# Reading an interface one mutation at a time: a minibinder against prophage PssSM-03

The target is a protein from prophage PssSM-03, possibly one domain of it. The binder is a 94-residue minibinder built from helices.

Target sequence: MSKAFDMELFLTGVLTGSHTTRQRHLRQAKAIQTAIADHWQRDNPWTWQKKHLTWFLNHHVNLHAESTRYYYLLTMHLVVLRLGKTWQFTIRQR

Starting binder sequence: EEEEEEEFENINLENLERLLSEAAVMAENSSDKEEIKFFKKVAKVLKKFIRKVKKVKGGKGGKSRRKIRKMIKQFYQEIDQLYDELVRKKAAKQ

Predicted structure:
């Protein structure tokens, strides 16, 4: 039925704060979506598993500053909260 | 035990403890003075929230998944404000 999954609509219920803050989380969520869709062929977060998100953290964020990597963890927690899942993640150190 | 209530409480606290642990580690490992300050402030916010969550689980403050969900949203609002402040300050220093 639905062809492209709308991450903005998906996260509307959990995003709070200023427009800039919401756009920052949304930008990161779309980056996560694109990476998982490219690697795992799953653009719909309702089909994601913990391993898809763990993969993203381990392979996509290594070159970012520590605060940006932590912010990806926060964005991912919002996605997990919206999914109603209980997944926890660790960012690789060093 | 009743599955949803216990799972919800355990999962939320474990998530917060992990987020606190990650922030503490990043404060120790970051090479950027402003990021160190950010992570220390994040850790302080998380410690406060973890105490609130433990109070809800240990007594009647007491409610439960709806109240914890609202508290988590407030946590994100506080962290987003700190992150926004960090981003603005780093942009000004460039």
């Amino acid at each position: 039925m639905s062809k492209a999954f709308d991450m903005e609509l998906f996260l509307t219920g959990v995003l709070t704060g200023s427009h800039t803050t919401r756009q920052r989380h949304l930008r990161q969520a779309k980056a996560i979506q694109t990476a998982i869709a490219d690697h795992w062929q799953r653009d719909n977060p309702w089909t994601w598993q913990k391993k898809h998100l763990t993969w993203f953290l381990n392979h996509h964020v290594n070159l970012h500053a520590e605060s940006t990597r932590y912010y990806y963890l926060l964005t991912m927690h919002l996605v997990v909260l919206r999914l109603g899942k209980t997944w926890q993640f660790t960012i690789r150190q060093r | 035990e009743e599955e949803e209530e216990e799972e919800f409480e355990n999962i939320n606290l474990e998530n917060l403890e992990r987020l606190l642990s990650e922030a503490a580690v990043m404060a120790e490992n970051s090479s950027d003075k402003e990021e160190i300050k950010f992570f220390k402030k994040v850790a302080k916010v998380l410690k406060k929230f973890i105490r609130k969550v433990k109070k809800v689980k240990g007594g009647k403050g007491g409610k439960s998944r709806r109240k914890i969900r609202k508290m988590i949203k407030q946590f994100y609002q506080e962290i987003d404000q700190l992150y926004d402040e960090l981003v603005r300050k780093k942009a000004a220093k460039q």

Every structure and every ranking here comes from computation; none of it is a laboratory result.

The starting design lays three helices over a site made of target helices and nearby loops. On the binder's second helix, Leu19, Glu22, Ala23 and Met26 sit around target Tyr70, and Glu14 and Arg18 meet target Gln88. On the third, Phe38 and Phe39 cover target Ser67, which Glu35 also hydrogen-bonds. On the fourth, Tyr76 lies against target Leu74 and Leu78, while Asp80, Tyr83 and Asp84 gather near target Arg24 and Tyr71.

Each candidate changes the best design so far, called the parent. Try to guess each result before reading on.

## 1. Glu14 to Lys with Glu22 to Ile

Both residues are on the binder's second helix. Glu14 hydrogen-bonds target Gln88; Glu22 touches target Tyr70, Leu73 and Thr90 and hydrogen-bonds Gln93. What happens when one acid becomes basic and the other greasy?

The candidate is a better predicted binder, so both mutations carry forward into the new parent. Lys14 still rests on Gln88, and Ile22 lies against Tyr70 and Thr90. A nonpolar side chain probably suits the ring of Tyr70, though the pair cannot show which mutation helps.

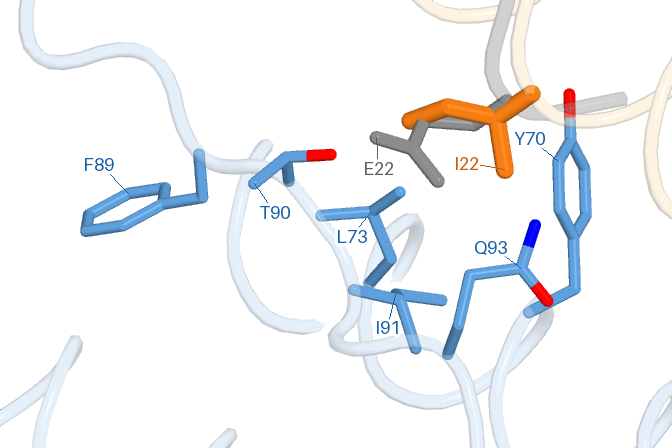
Ile22 (orange) in place of Glu22 (gray), near target Tyr70, Leu73, Phe89, Thr90, Ile91 and Gln93 (blue). In every panel, a dashed line is a polar contact in that particular model; the text follows the consensus of the predictions, so the two can differ.

## 2. Arg18 to Tyr with Phe39 to Gln

Binder Arg18 hydrogen-bonds and covers target Gln88. Phe39, on the third helix, covers target Glu66, Ser67 and Tyr70. Can an aromatic ring replace the first, and an amide the second?

The candidate ranks far lower, and the parent stays. The model no longer settles on a docked arrangement, so there are no new contacts to read. Losing the nonpolar ring beside Tyr70 may contribute, but the two mutations are not separated.

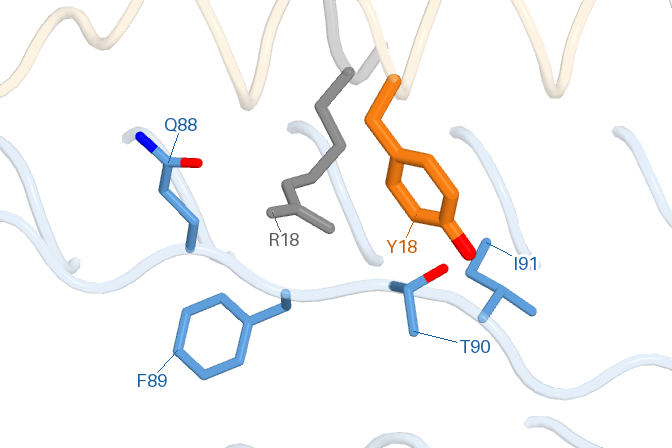
Arg18 to Tyr, laid onto the earlier design's pose near target Gln88, Phe89, Thr90 and Ile91.

## 3. Lys73 to Gly with Tyr83 to Leu

Both are on the binder's fourth helix. Lys73 leans on target Thr16; Tyr83 touches target Arg24, Ser67, Thr68 and Tyr71 and hydrogen-bonds Thr68. How much do these side chains matter?

Predicted affinity decreases greatly, and the parent is kept. No reliable placement emerges. Leu cannot make a side-chain hydrogen bond to Thr68, which is one possible cause; removing Lys73's side chain is another.

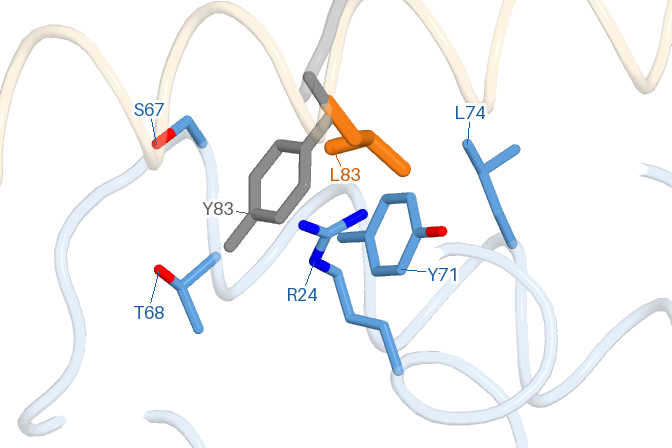
Tyr83 to Leu, laid onto the earlier design's pose near target Arg24, Ser67, Thr68, Tyr71 and Leu74.

## 4. Ile79 to Val

Ile79, on the fourth helix, sits against target Leu74. Does trimming it slightly change anything?

Hardly: the candidate ranks about level with the parent, which stays in place. Val79 only grazes Leu74, and binder Arg18 loses its contacts with target Gln88. Val is nonpolar like Ile, only smaller, which may be why the predicted cost is negligible.

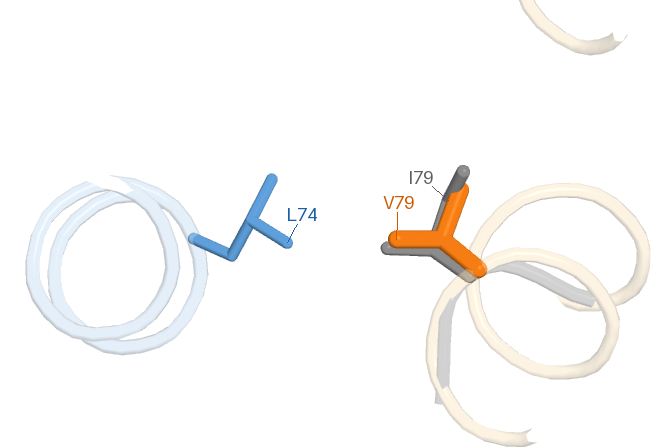
Ile79 to Val beside target Leu74.

## 5. Ile11 to Val with Phe39 to Leu

Ile11, in a binder loop, touches target Thr86. Phe39 again covers target Glu66, Ser67 and Tyr70. Both replacements remain nonpolar. Is that enough?

This is a far poorer predicted binder, and neither mutation is kept. The docked position is again unresolved. Leu is greasy but lacks an aromatic ring, so the ring itself may matter at position 39, with the caveat that Ile11 changed too.

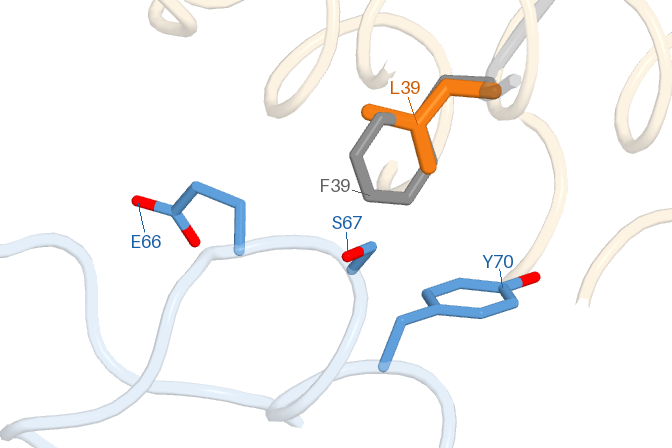
Phe39 to Leu, laid onto the earlier design's pose near target Glu66, Ser67 and Tyr70.

## 6. Tyr76 to Leu

Binder Tyr76 lies on target Leu74 and Leu78. With two leucines opposite, would a leucine do as well?

It ranks lower, so Tyr76 stays. Leu76 keeps Leu78 but loses Leu74. Elsewhere, binder Asp80 gains a salt bridge with target Arg24 but gives up its hydrogen bond to His25. The smaller side chain probably covers less of this greasy patch.

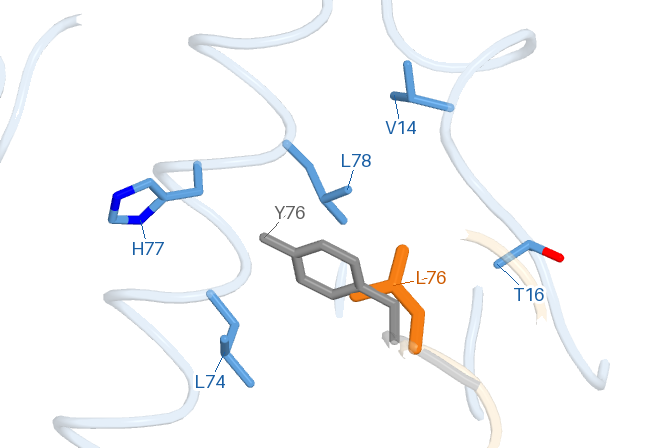
Tyr76 to Leu near target Val14, Thr16, Leu74, His77 and Leu78.

## 7. Tyr76 to Glu

The same position, facing the same target leucines, now receives a charge. What should an acid do here?

Predicted affinity decreases, and the parent is unchanged. Glu76 makes only glancing contact with target Thr16, His77 and Leu78. A charged group is a poor match for leucine side chains, which likely explains the drop.

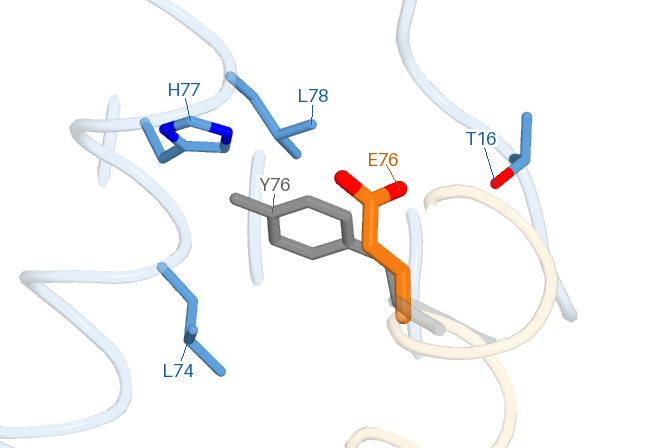
Tyr76 to Glu near target Thr16, Leu74, His77 and Leu78.

## 8. Leu20 to Ile with Leu46 to Tyr

Leu20 and Leu46, on the binder's second and third helices, each just brush target Tyr70. Can residues with so little contact be changed freely?

The candidate ranks far lower, and both leucines stay. The model finds no dependable docking. Such slight contacts do not explain so large a fall.

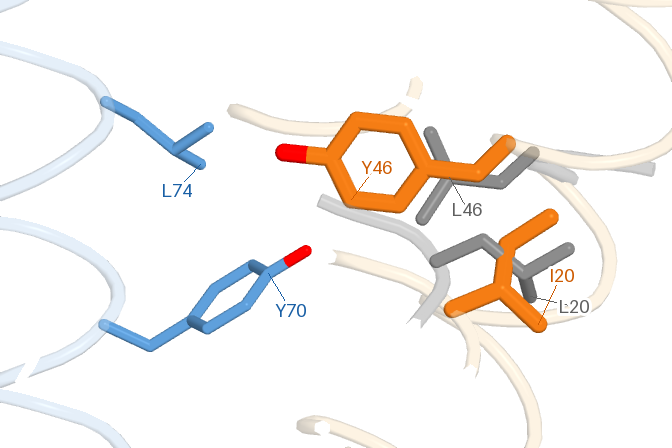
Leu46 to Tyr and Leu20 to Ile, laid onto the earlier design's pose near target Tyr70 and Leu74.

## 9. Phe38 to Leu with Ile79 to Leu

Phe38, on the third helix, covers target Ser67, and Ile79 touches target Leu74. Both positions stay nonpolar. Does shape matter beyond that?

It is a far poorer predicted binder, and the parent holds. Without a trustworthy pose, the new contacts are unknown. Losing the aromatic ring at position 38 is one candidate cause, but the pair leaves the matter open.

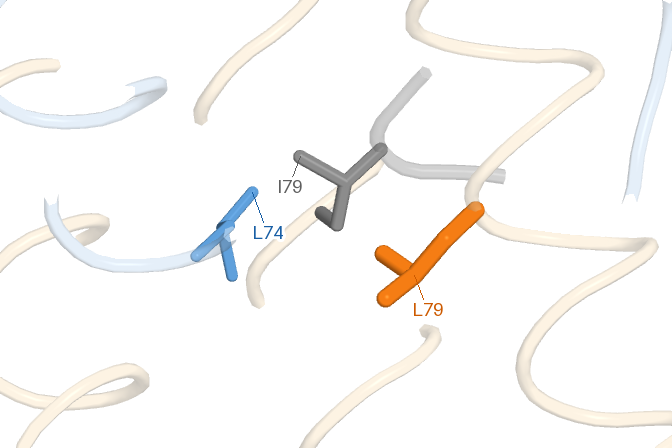
Ile79 to Leu beside target Leu74.

## 10. Leu46 to Met with Asp84 to Tyr

Leu46 brushes target Tyr70, while Asp84, late on the fourth helix, forms a salt bridge with target Arg24. Can a ring stand in for a charge?

The candidate ranks lower, and neither mutation is adopted. Met46 still grazes Tyr70. Tyr84 lies against Arg24, and binder Asp80 exchanges a hydrogen bond to target His25 for one to Thr21. The lost charge pairing may be the cost, though Leu46 changed as well.

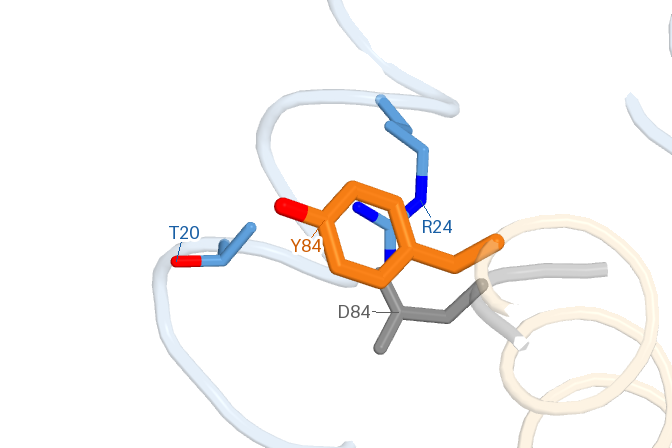
Asp84 to Tyr near target Thr20 and Arg24.

## 11. Phe39 to Lys with Gln77 to His

Phe39 covers target Glu66, Ser67 and Tyr70; Gln77, on the fourth helix, skims target Thr16 and Gly17. Might a positive charge near Glu66 pay off?

Predicted affinity decreases sharply, and the parent remains. The pose is not resolved. Any attraction to Glu66 evidently does not rescue the candidate, and the loss of the ring may weigh more, but His77 could also be involved.

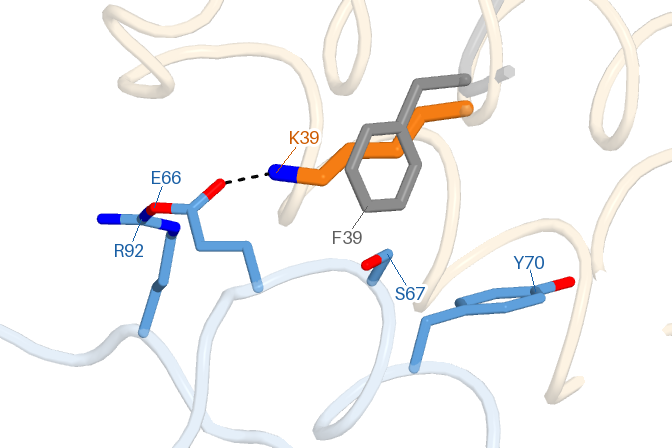
Phe39 to Lys near target Glu66, Ser67, Tyr70 and Arg92.

## 12. Tyr83 to Ile

Now Tyr83 changes alone. It touches target Arg24, Ser67, Thr68 and Tyr71 and hydrogen-bonds Thr68. Can a branched, nonpolar side chain take over?

The candidate ranks far lower, and Tyr83 stays. No confident docking is left to inspect. Ile offers neither an aromatic ring nor a hydroxyl, and this mostly polar surface may call for both.

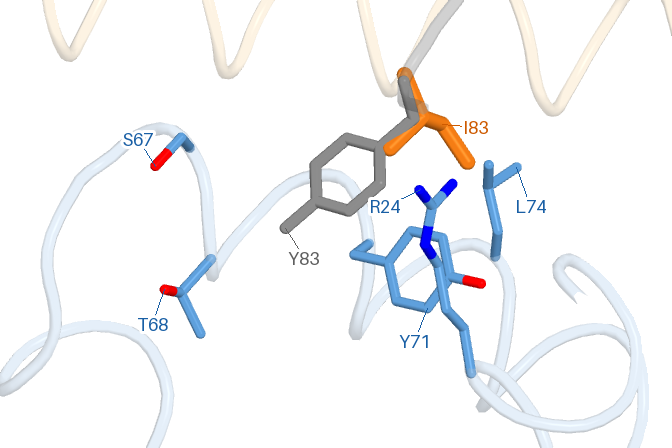
Tyr83 to Ile near target Arg24, Ser67, Thr68, Tyr71 and Leu74.

## 13. Tyr83 to Leu

Leu puts its branch elsewhere along the side chain. At the same position, against the same four target residues, does that help?

It does not: this is a far poorer predicted binder, and the parent is retained. The pose is again uncertain. Leu shares Ile's lack of ring and hydroxyl. The mutation is costly by itself, so it could account for the result in trial 3, where Lys73 changed too.

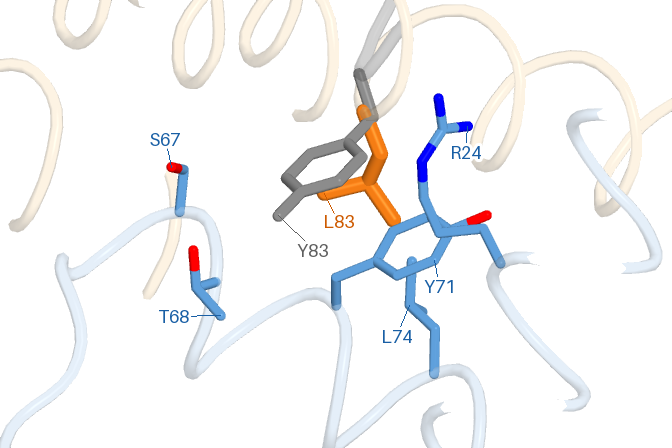
Tyr83 to Leu alone, laid onto the earlier design's pose near target Arg24, Ser67, Thr68, Tyr71 and Leu74.

## 14. Gln77 to Asp

Gln77 only skims target Thr16 and Gly17. What does a shorter, negatively charged side chain do there?

The candidate ranks higher and becomes the new parent, carrying Asp77 forward. Asp77 hydrogen-bonds target Thr21 and both the side chain and backbone of Ser18. Binder Tyr76 also reaches target Thr16, and Asp80 pairs with Arg24, while some contacts from Ile11, Met26 and Lys73 disappear. A compact acid probably suits these hydroxyl-bearing residues.

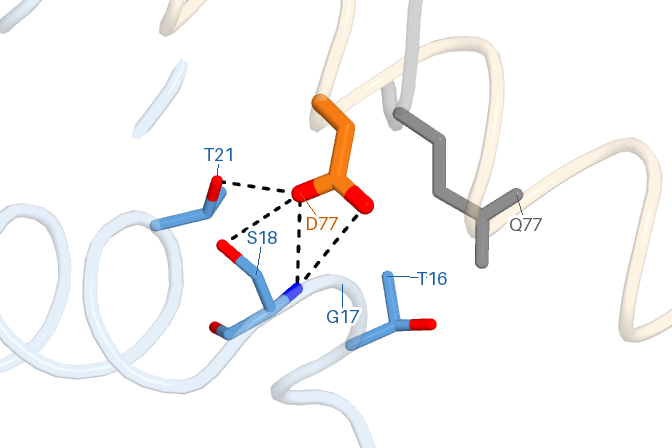
Gln77 to Asp near target Thr16, Gly17, Ser18 and Thr21.

## 15. Asp80 to His

In the new parent, Asp80 forms a salt bridge with target Arg24, hydrogen-bonds Tyr71 and touches Thr21. Must this position be acidic?

Apparently not: predicted affinity is essentially unchanged, and the parent keeps Asp80. His80 hydrogen-bonds Arg24 and touches Thr20, Thr21 and Tyr71. These polar and ring contacts may offset the lost salt bridge.

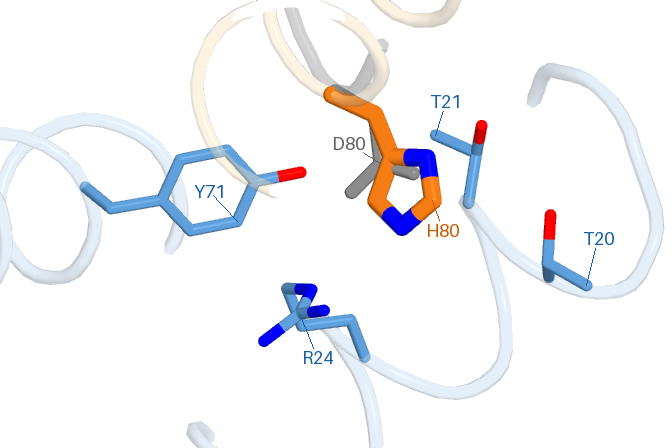
Asp80 to His near target Thr20, Thr21, Arg24 and Tyr71.

## 16. Asp80 to His with Tyr83 to Leu

Asp80 contacts target Arg24, Tyr71 and Thr21; Tyr83 contacts Arg24, Ser67, Thr68 and Tyr71. What if both change?

The candidate ranks far lower, and the parent stands. The docking is unresolved. Since His80 alone is neutral, the loss of Tyr83's ring and hydroxyl is the likelier source.

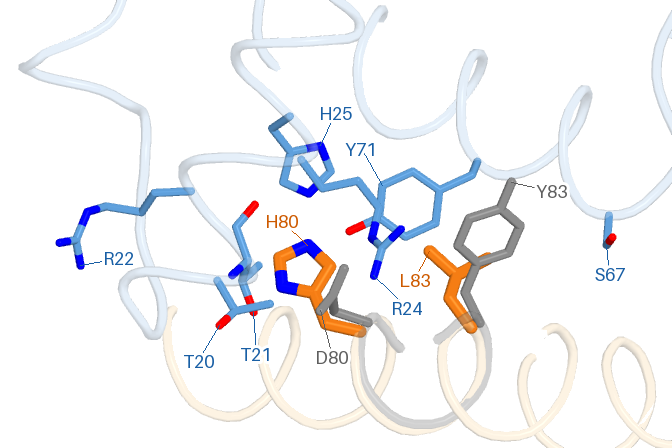
Tyr83 to Leu and Asp80 to His, laid onto the earlier design's pose near target Thr20, Thr21, Arg22, Arg24, His25, Ser67 and Tyr71.

## 17. Tyr76 to Leu with Tyr83 to Leu

Tyr76 now covers target Thr16, Leu74 and Leu78, and Tyr83 keeps its contacts around Arg24 and Thr68. Can the fourth helix give up both rings?

Predicted affinity falls a long way, and both tyrosines remain. No firm pose appears. Each mutation is unfavorable alone in the earlier parent, so the combined result is consistent with losing two useful aromatic residues.

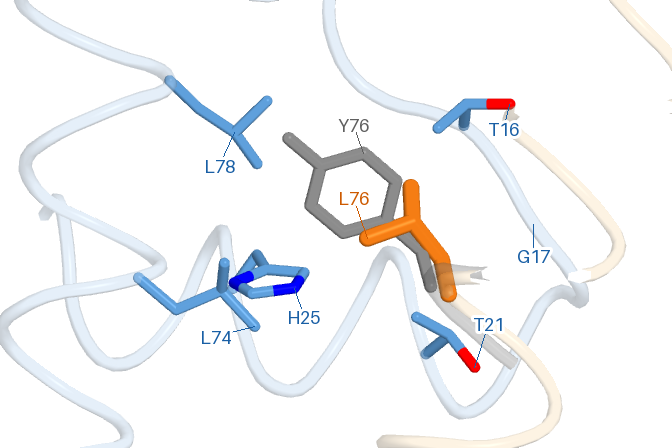
Tyr76 to Leu, laid onto the earlier design's pose near target Thr16, Gly17, Thr21, His25, Leu74 and Leu78.

## 18. Asn10 to Leu with Phe38 to Gln

Asn10, on the binder's first helix, grazes target Leu81; Phe38 covers target Ser67. Does it help to add grease at one and polarity at the other?

The result is a far poorer predicted binder, and the parent is kept. The model gives no secure placement. Replacing the nonpolar ring of Phe38 may hurt, but the contacts cannot assign the blame.

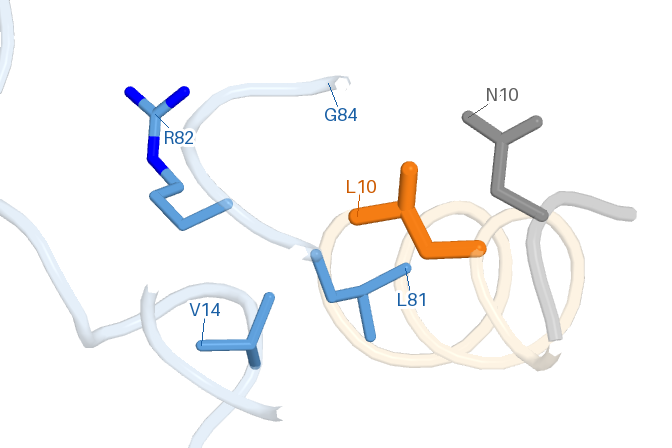
Asn10 to Leu, laid onto the earlier design's pose near target Val14, Leu81, Arg82 and Gly84.

## 19. Tyr76 to Leu with Asp80 to His

Tyr76 covers target Thr16, Leu74 and Leu78, and Asp80 engages Arg24, Tyr71 and Thr21. Does His80 remain harmless beside Leu76?

The candidate ranks far lower, and neither mutation is kept. Leu76 only skims Thr16, Leu78 and Leu81; His80 hydrogen-bonds Thr16 and touches Thr21, no longer meeting Arg24 or Tyr71. The weaker coverage by Leu76 probably contributes.

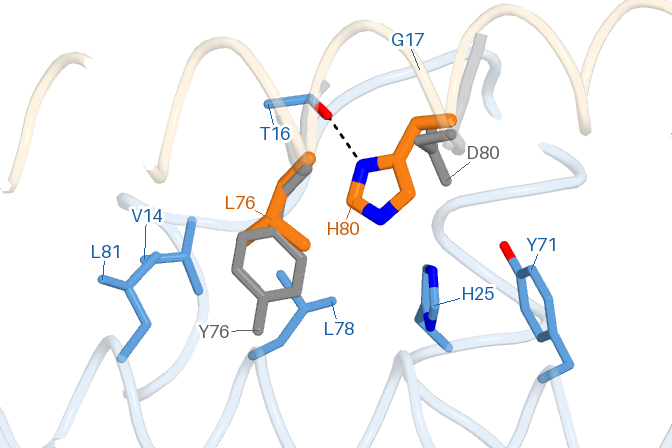
Tyr76 to Leu and Asp80 to His, with the old binder laid onto the new pose, near target Val14, Thr16, Gly17, His25, Tyr71, Leu78 and Leu81.

## The best design and what this target wants

The best design is the parent from trial 14, with Glu14 to Lys, Glu22 to Ile and Gln77 to Asp. It ranks far higher than the start.

Final binder sequence: EEEEEEEFENINLKNLERLLSIAAVMAENSSDKEEIKFFKKVAKVLKKFIRKVKKVKGGKGGKSRRKIRKMIKQFYDEIDQLYDELVRKKAAKQ

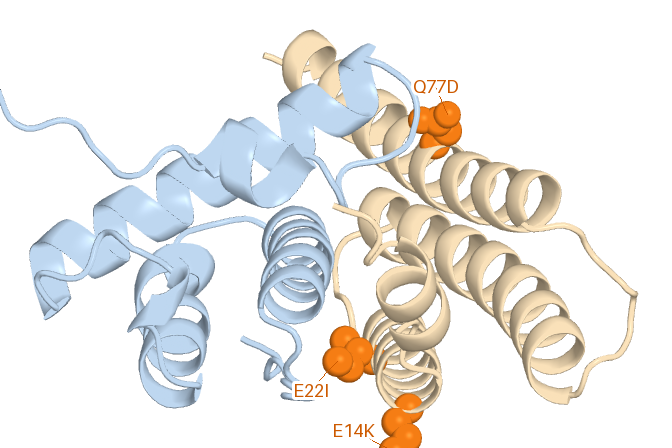
The whole final complex, with the target in pale blue, the binder in pale orange and the side chains that differ from the start as orange spheres.

The predictions favor aromatic residues at key points on the binder. Tyr83 is the clearest case: Leu and Ile each fail badly alone, so a ring with a hydroxyl looks best beside target Arg24, Ser67, Thr68 and Tyr71. Tyr76 is also favored over Leu or Glu against target Leu74 and Leu78. Phe38 and Phe39 look worth keeping near target Ser67 and Tyr70, but they changed only alongside other residues.

At position 77, a short acid is favored for hydrogen bonding target Ser18 and Thr21. Position 80 accepts Asp or His, provided Tyr76 and Tyr83 stay. Asp84 probably helps by pairing with target Arg24, though its test was shared. Position 79 tolerates Val. Ile22 and Lys14 come as a favorable pair, and Lys14 has no listed contact in the final model.

What the predictions disfavor is trading the fourth helix's tyrosines for smaller greasy residues, or placing a charge against the target's leucines. Paired mutations at Arg18, Leu20 and Leu46 also did poorly, so caution is sensible there until each is tested alone.